The target was a UspA domain-containing protein from Actinomycetota.

Target sequence: MLLATLGVPLDPAAMRFAVDAAVEAGRPLVVANVVELPPLPLSVILGYDQLEDAPETAETLAASAELARSLGVRVERLRVRSPRPVAALLEIAGELRPGLLVFGPESGRLSRRARRKAVRAITDNVACLVWLAG

Starting binder sequence: HRRRFRLSRRQLRRVRDVVKSLEVRQDRRGDVYLYFYQFDERERIYVRDLDREEINYLRYLIREMRRARDDDELNDLLNEFADVAGLDDFVDQ

This is the structural model for those sequences.
């Protein structure tokens, strides 16, 4: 099972749906945050203190993982930084081949254009079942 | 030209933790990324296009960073790593 967002908080309904699906299937859950490389210098690799997800986003990612773990689901957290975040998400889905992709950005947190682009790419390219937040 | 940086002892301790799991990998499209464990999650950070010799050199630098005995040596190796991988712009110097 893959639960993913694009740098914005996870929708609570998406989180619950992904966790419930992983519990029901007895399958591992990957919780992924896929973000664009910022225009400012990147030092995340090197452990700089200022390179965390936005606090609200980080909280929803942690909450999703903690909920899944409390229910006996094996969980992996994955953070991806790419000049092309939607393409990177598709690559992750192609590598993991999950039974379900939950696209979980909270409603209104992505611009309308960004959401439309991501949803089109997912529906055109992902072979598994897809659940779309918002 | 990439700016050279000098990290604090605290920052270098974080680097030592990251380097323990740091790998250079390619995805199915051939795009190169750095893969490591940090802050209770796995990280994948895409970098510039690198050829085989550059990838091998980065892998050599990772091994050397793991072996580095003092902070000055680690800092120098990290500057070289950042230069080759194209991590030119560090905010916190």
């Amino acid at each position: 099972m893959l639960l993913a967002t694009l740098g914005v908080p996870l929708d609570p309904a998406a989180m619950r749906f992904a966790v419930d699906a992983a519990v029901e299937a007895g399958r591992p859950l990957v919780v992924a945050n896929v973000v664009e490389l910022p225009p400012l210098p990147l030092s995340v690799i090197l452990g700089y203190d200022q390179l965390e997800d936005a606090p609200e986003t980080a909280e929803t990612l942690a909450a999703s993982a903690e909920l899944a773990r409390s229910l006996g689901v094996r969980v992996e957290r994955l953070r991806v930084r790419s000049p092309r975040p939607v393409a990177a998400l598709l690559e992750i889905a192609g590598e993991l081949r999950p039974g379900l992709l939950v696209f979980g950005p909270e409603s209104g947190r992505l611009s309308r254009r960004a959401r439309r682009k991501a949803v089109r790419a997912i529906t055109d390219n992902v072979a598994c079942l897809v659940w779309l937040a918002g | 030209h990439r700016r050279r940086f000098r990290l604090s002892r605290r920052q270098l301790r974080r680097v030592r933790d990251v380097v323990k799991s740091l790998e250079v990998r390619q995805d199915r499209r051939g795009d190169v990324y750095l893969y490591f464990y940090q802050f209770d999650e796995r990280e994948r950070i895409y970098v510039r296009d690198l050829d085989r010799e550059e990838i091998n050199y980065l892998r050599y630098l990772i091994r050397e960073m793991r072996r580095a005995r003092d902070d000055d040596e680690l800092n120098d190796l990290l500057n070289e790593f950042a230069d080759v991988a194209g991590l030119d712009d560090f905010v916190d110097q």

All the structures and binding effects described here were predicted by computation, and none was measured.

The first variant changed the binder's L to F at position 78, in its third helix, where the leucine only grazed the target's L46. Predicted binding improved greatly, and this variant became the current lead. The phenylalanine lay against the target's L42, I45 and L46, probably because its larger ring could reach across a hydrophobic patch that leucine had left mostly uncovered. Nearby, the binder's L7 met target L46, its V18 met target I45, and its Q38 hydrogen-bonded to the backbone of that isoleucine.

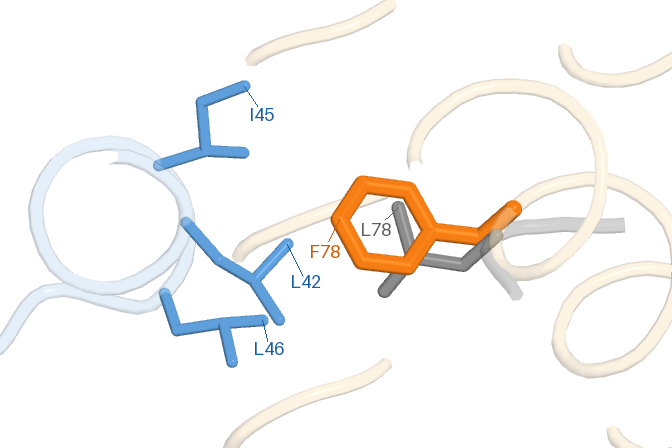
L to F at position 78 beside target L42, I45 and L46, with the old side chain in gray, the new one in orange and target residues in blue. Here and below, any dashes link polar atoms that lie close in one sampled model; the discussion ignores those that don't recur across predictions.

The next variant combined F to P at position 78 with L to I at position 87. The phenylalanine covered the patch just described, while L87, in the binder's tail loop, touched target P41 and L42 and made a backbone hydrogen bond to L42. This variant ranked far lower than the current lead. The binder shifted, proline made no lasting contact, and I87 kept its side-chain contacts without the hydrogen bond. Proline removes the ring and tends to disrupt helices, making it a plausible cause, though the mutations were not tested separately.

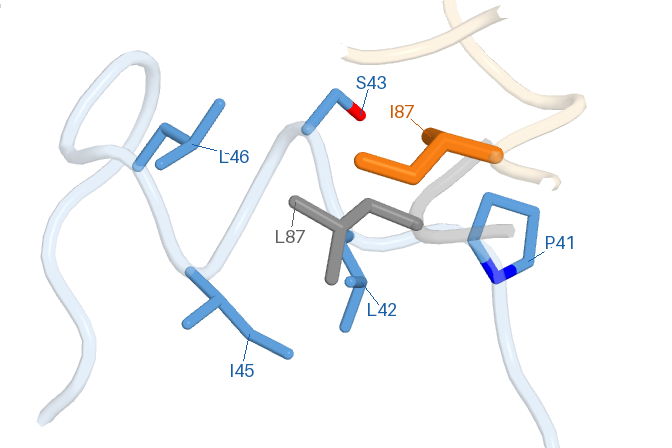
L to I at position 87, with target P41, L42, S43, I45 and L46.

Then came two loop mutations, R to Q at position 29 and F to L at position 39. The arginine brushed target E91, and the phenylalanine rested against target G47. Predicted binding was sharply reduced. Q29 still brushed E91, but L39 lost hold of the target, and the binder's F5, L7 and V18 came away from the hydrophobic patch. A broad ring may suit the exposed backbone at a glycine better than leucine does, although this pair could not establish that.

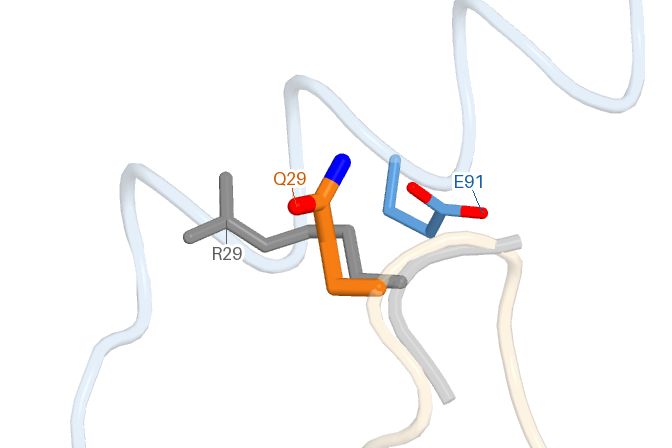
R to Q at position 29, with target E91.

R to K at position 28 altered a loop residue that touched target E91 and G94, holding E91 through a salt bridge and a backbone hydrogen bond. The variant ranked much lower. Lysine retained only the backbone bond. In the binder's tail, L87 and V91 also lost their backbone bonds to target L42 and P39. That wider loosening may have mattered more than the salt bridge, and the local contacts did not explain it.

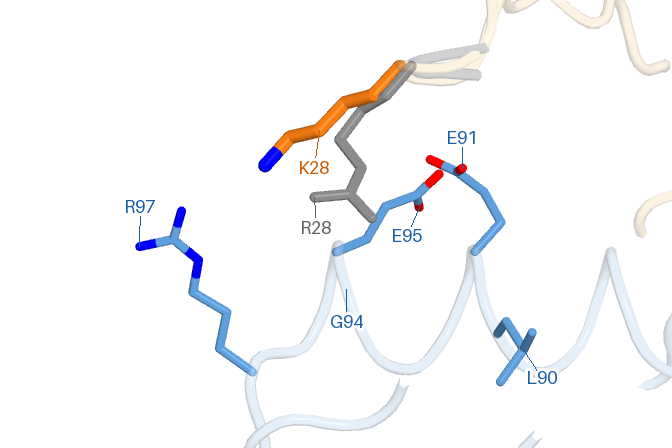
R to K at position 28, with target L90, E91, G94, E95 and R97.

Another variant paired F to M at position 5 with R to L at position 14. F5, in the opening loop, touched target L42, and R14, in the first helix, lay along target L46. The result was a large reduction in predicted binding. Methionine still reached L42, but L14 only skimmed target I45, L46 and G47, and the binder's V18 left I45. Arginine's long side chain may fit the edge of this patch better than a shorter, branched one, though either mutation could have contributed.

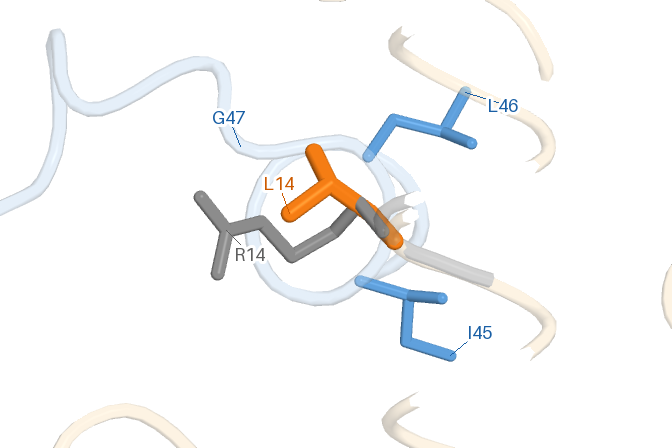
R to L at position 14, with target I45, L46 and G47.

In the tail, L to V at position 87 came with F to L at position 90. L87 held target P41 and L42, and F90 touched target L40. Against the current lead, this variant ranked far lower. Valine kept contact with L42 but lost P41 and the backbone bond, while L90 moved to target L42 and S43. Both replacements were smaller, so together they may have left the tail fitting this surface less closely.

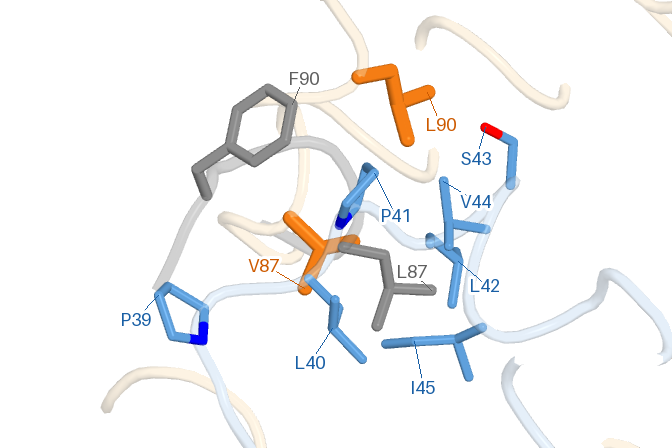
L to V at position 87 and F to L at position 90, with the target stretch from P39 to I45.

R to K at position 14 was tried together with F to V at position 39, replacing the residues that met target L46 and G47, respectively. Predicted binding was greatly reduced. The binder changed position, K14 formed a salt bridge with target D49, and V39 had no consistent partner. The binder's L7 and V18 left the hydrophobic patch, and its E41 came near the similarly charged target D53. The new salt bridge apparently could not make up for the disturbed fit.

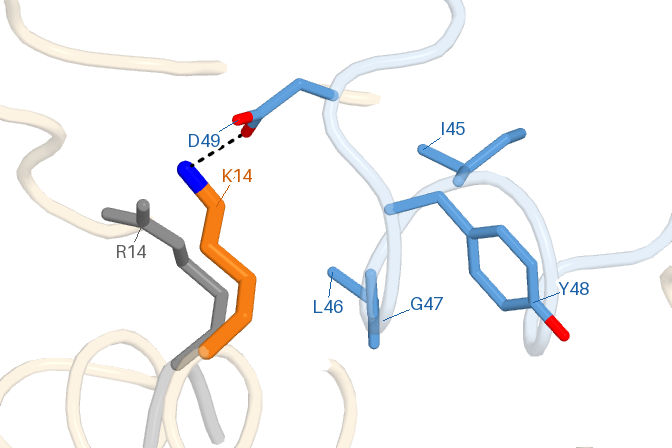
R to K at position 14, with target I45, L46, G47, Y48 and D49.

Next was V to L at position 91 of the binder's tail. The valine nestled among target L37, P39 and P41, with a backbone hydrogen bond to P39. This variant ranked much lower. The leucine ended up elsewhere, in faint contact with target L46 and Y48. Valine is compact and favors an extended backbone, so the longer leucine may have been unable to occupy the same niche while keeping the hydrogen bond.

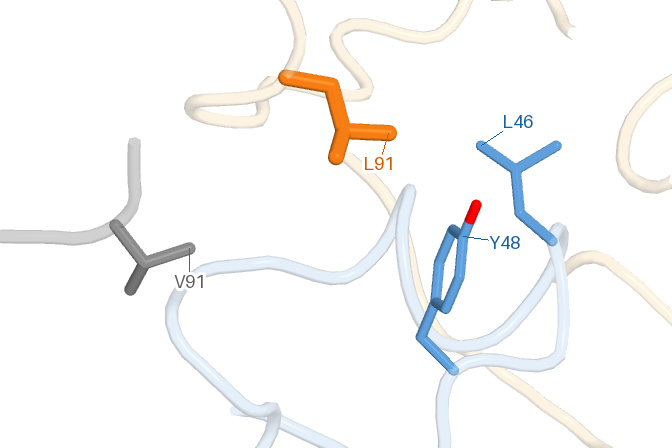
V to L at position 91, with target L46 and Y48 and the old binder superimposed on the new pose.

E to Q at position 43 removed a charge from the binder's third strand, where the glutamate lay against target R79 and formed a salt bridge with it. Predicted binding was reduced by a wide margin. Glutamine kept the contact without the salt bridge, and the tail again lost its backbone bonds to target P39 and L42. The charge may have helped in this particular lead, but its removal did not readily explain the changes in the tail.

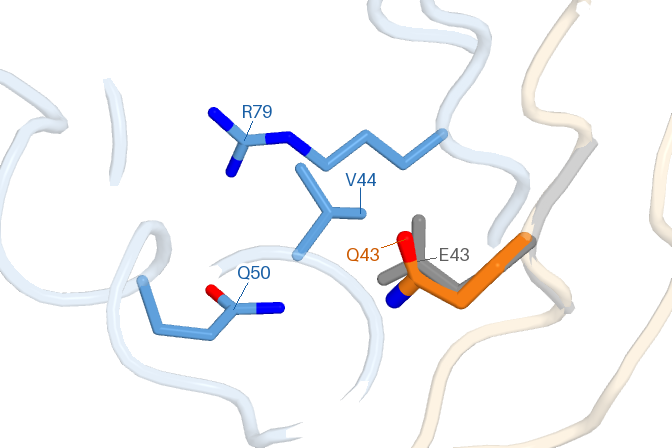
E to Q at position 43, with target V44, Q50 and R79.

F to V at position 39 returned, now with L to M at position 87. The original residues touched target G47 and target P41 and L42, respectively. The variant ranked lower. The binder shifted, V39 again found no stable contact, and M87 moved to target L37, giving up the backbone bond to L42. The binder's F5, L7 and V18 also lost their previous partners. This suggested that both original side chains helped set the binder's position, although their effects could not be separated.

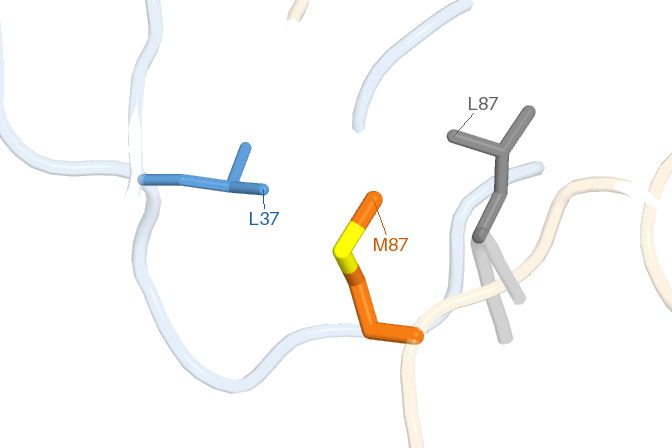
L to M at position 87, with target L37 and the old binder superimposed on the new pose.

The following variant combined R to S at position 28 with I to L at position 45. R28 held target E91 and G94, while the binder's I45, in the third strand, touched target V44 and R81. Predicted binding improved, and this became the current lead, carrying F78 forward. Serine kept the backbone bond to E91 and replaced the salt bridge with a hydrogen bond. Leucine kept V44 and R81 and also reached target I45, while the binder's Y46 gained contact with R81. The binder's L7 and F78 let go of target L46, and its L87 left target P41. A closer hydrophobic fit at position 45 may have outweighed those losses, but neither mutation was tested alone.

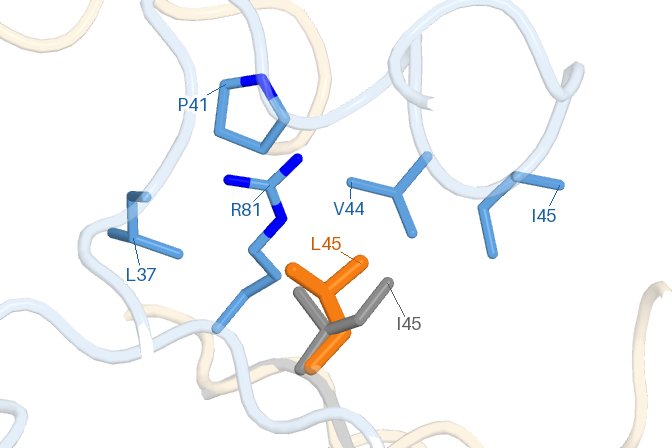
I to L at position 45, with target L37, P41, V44, I45 and R81.

On this new lead, D to G at position 40 removed a loop side chain that made glancing contact with target R69 and R77. Predicted binding was essentially unchanged, so the mutation was not kept. Glycine still grazed R77. The aspartate had probably been too loosely associated with those arginines for its charge to contribute much.

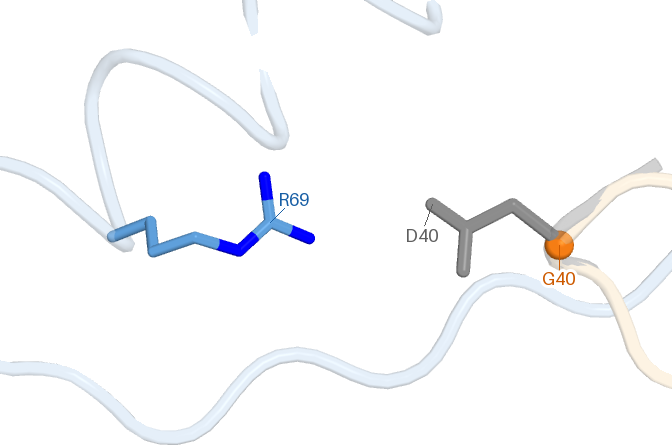
D to G at position 40, with target R69.

N to D at position 56 changed a residue in the second helix that had no persistent contact with the target. The variant ranked about level with the current lead. Aspartate made no contact either, presumably sitting too far away for its charge to matter, though the binder's L7 regained target L46.

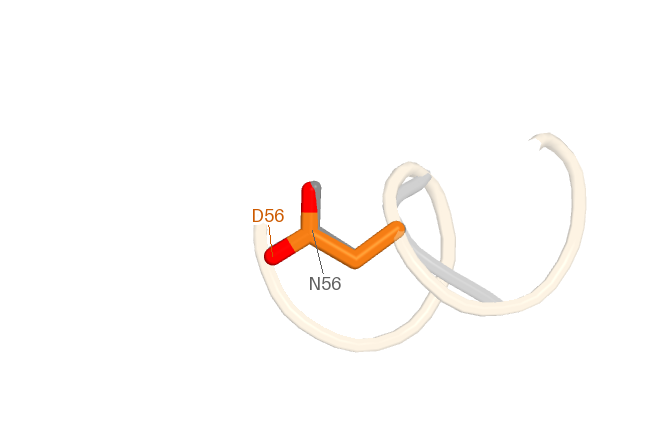
N to D at position 56, with no target residue close enough to show.

K to R at position 20 was then paired with R to S at position 29. K20, in the first helix, stayed clear of the target, whereas R29 now leaned against target E91. There was little change in predicted binding. R20 remained out of contact, and S29 hydrogen-bonded to E91. A small polar side chain seemed to serve about as well as arginine here.

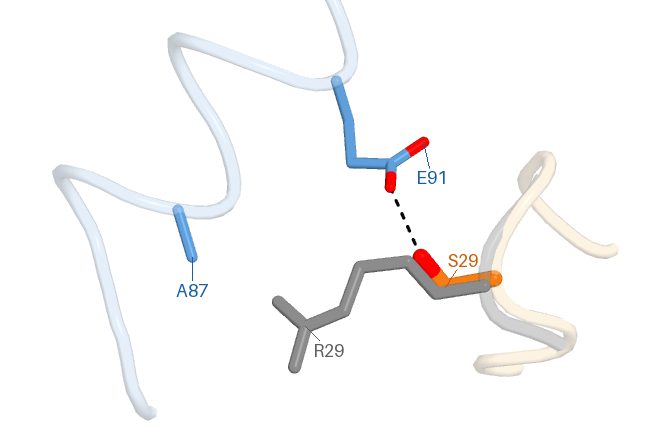
R to S at position 29, with target A87 and E91.

R to S at position 29 was also combined with E to Q at position 43. R29 touched target E91, and E43 touched target R79, though in this lead without a salt bridge. The ranking stayed about the same. S29 again bonded to E91, while Q43 kept R79 and added a hydrogen bond to target R81. Glutamine had been costly in the earlier lead, so its effect appeared to depend on the surrounding design, perhaps because there was now no salt bridge to lose.

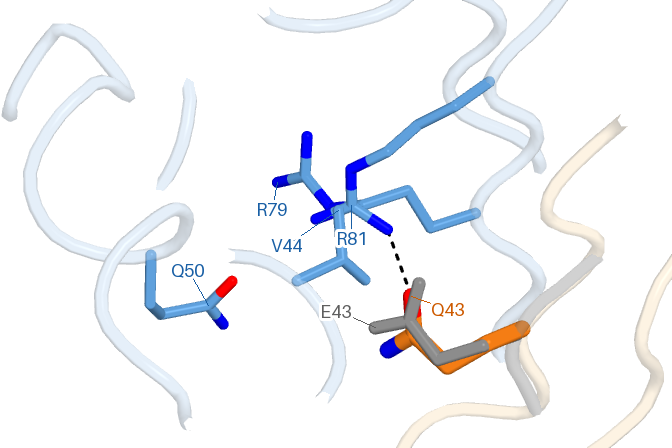
E to Q at position 43, with target V44, Q50, R79 and R81.

F to W at position 90 enlarged the tail's aromatic residue, which rested on target L40. Predicted binding was effectively unchanged. Tryptophan kept L40 and extended to target P39. The site seemed to have room for a bigger ring without rewarding the extra contact.

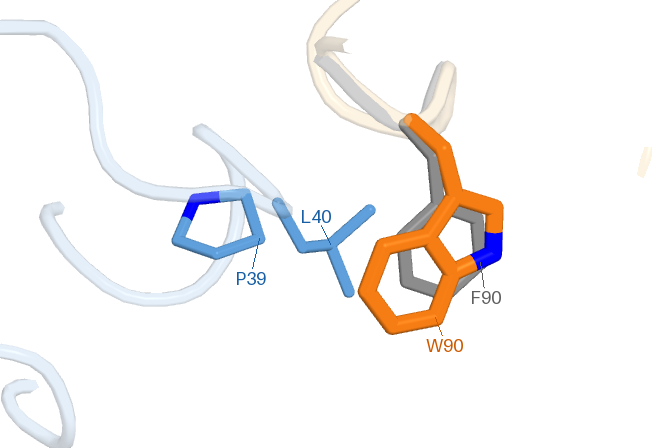
F to W at position 90, with target P39 and L40.

Another variant joined S to A at position 28 with E to L at position 41. The serine hydrogen-bonded to target E91, and the glutamate, in the third strand, formed a salt bridge with target R77. This variant ranked alongside the current lead. Alanine only brushed target E91 and E95, leucine touched R77 without the charge pairing, and the binder's L45 lost target I45. None of the lost interactions appeared essential, and the polar ones may have been worth little because water competes for such partners.

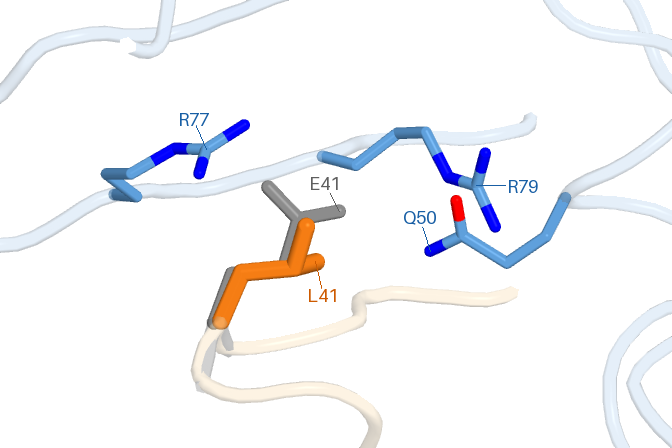
E to L at position 41, with target Q50, R77 and R79.

The best design overall therefore carried L to F at position 78, R to S at position 28 and I to L at position 45. It ranked far higher than the starting binder, and its interface was predicted with confidence.

Final binder sequence: HRRRFRLSRRQLRRVRDVVKSLEVRQDSRGDVYLYFYQFDERERLYVRDLDREEINYLRYLIREMRRARDDDELNDLFNEFADVAGLDDFVDQ

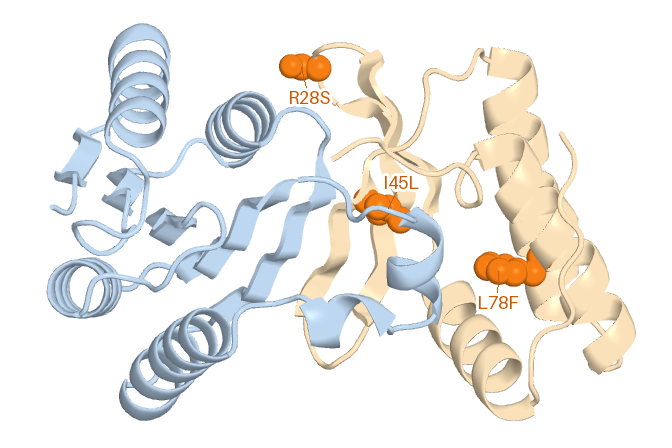
The final complex, with the target in pale blue, the binder in pale orange and the side chains that differ from the start as orange spheres.

For this target, the predictions favored hydrophobic coverage of the helical patch at L42, I45 and L46. The clearest gain came from phenylalanine at binder position 78, surrounded by the binder's F5, V18, F36 and L45, with R14 and F39 at the rim. They also favored a closely fitted tail, with leucine at position 87, an aromatic ring at 90 and compact valine at 91, and backbone bonds to target L42 and P39. Alongside these, the binder's R42, R44 and Y46 paired through their backbones with the target strand at R77, R79 and R81, although those binder positions were never mutated.

Near target E91, small residues were acceptable at binder positions 28 and 29, and the best design tolerated losing the charge at 40, 41 or 43. The predictions argued against lysine at 28 and leucine at 91. With less certainty, because the mutations came in pairs, they also disfavored proline at 78, smaller aliphatic residues at 39 or 90, and replacing R14 or L87. Overall, they favored preserving the hydrophobic fit and backbone pairing over adding individual polar contacts.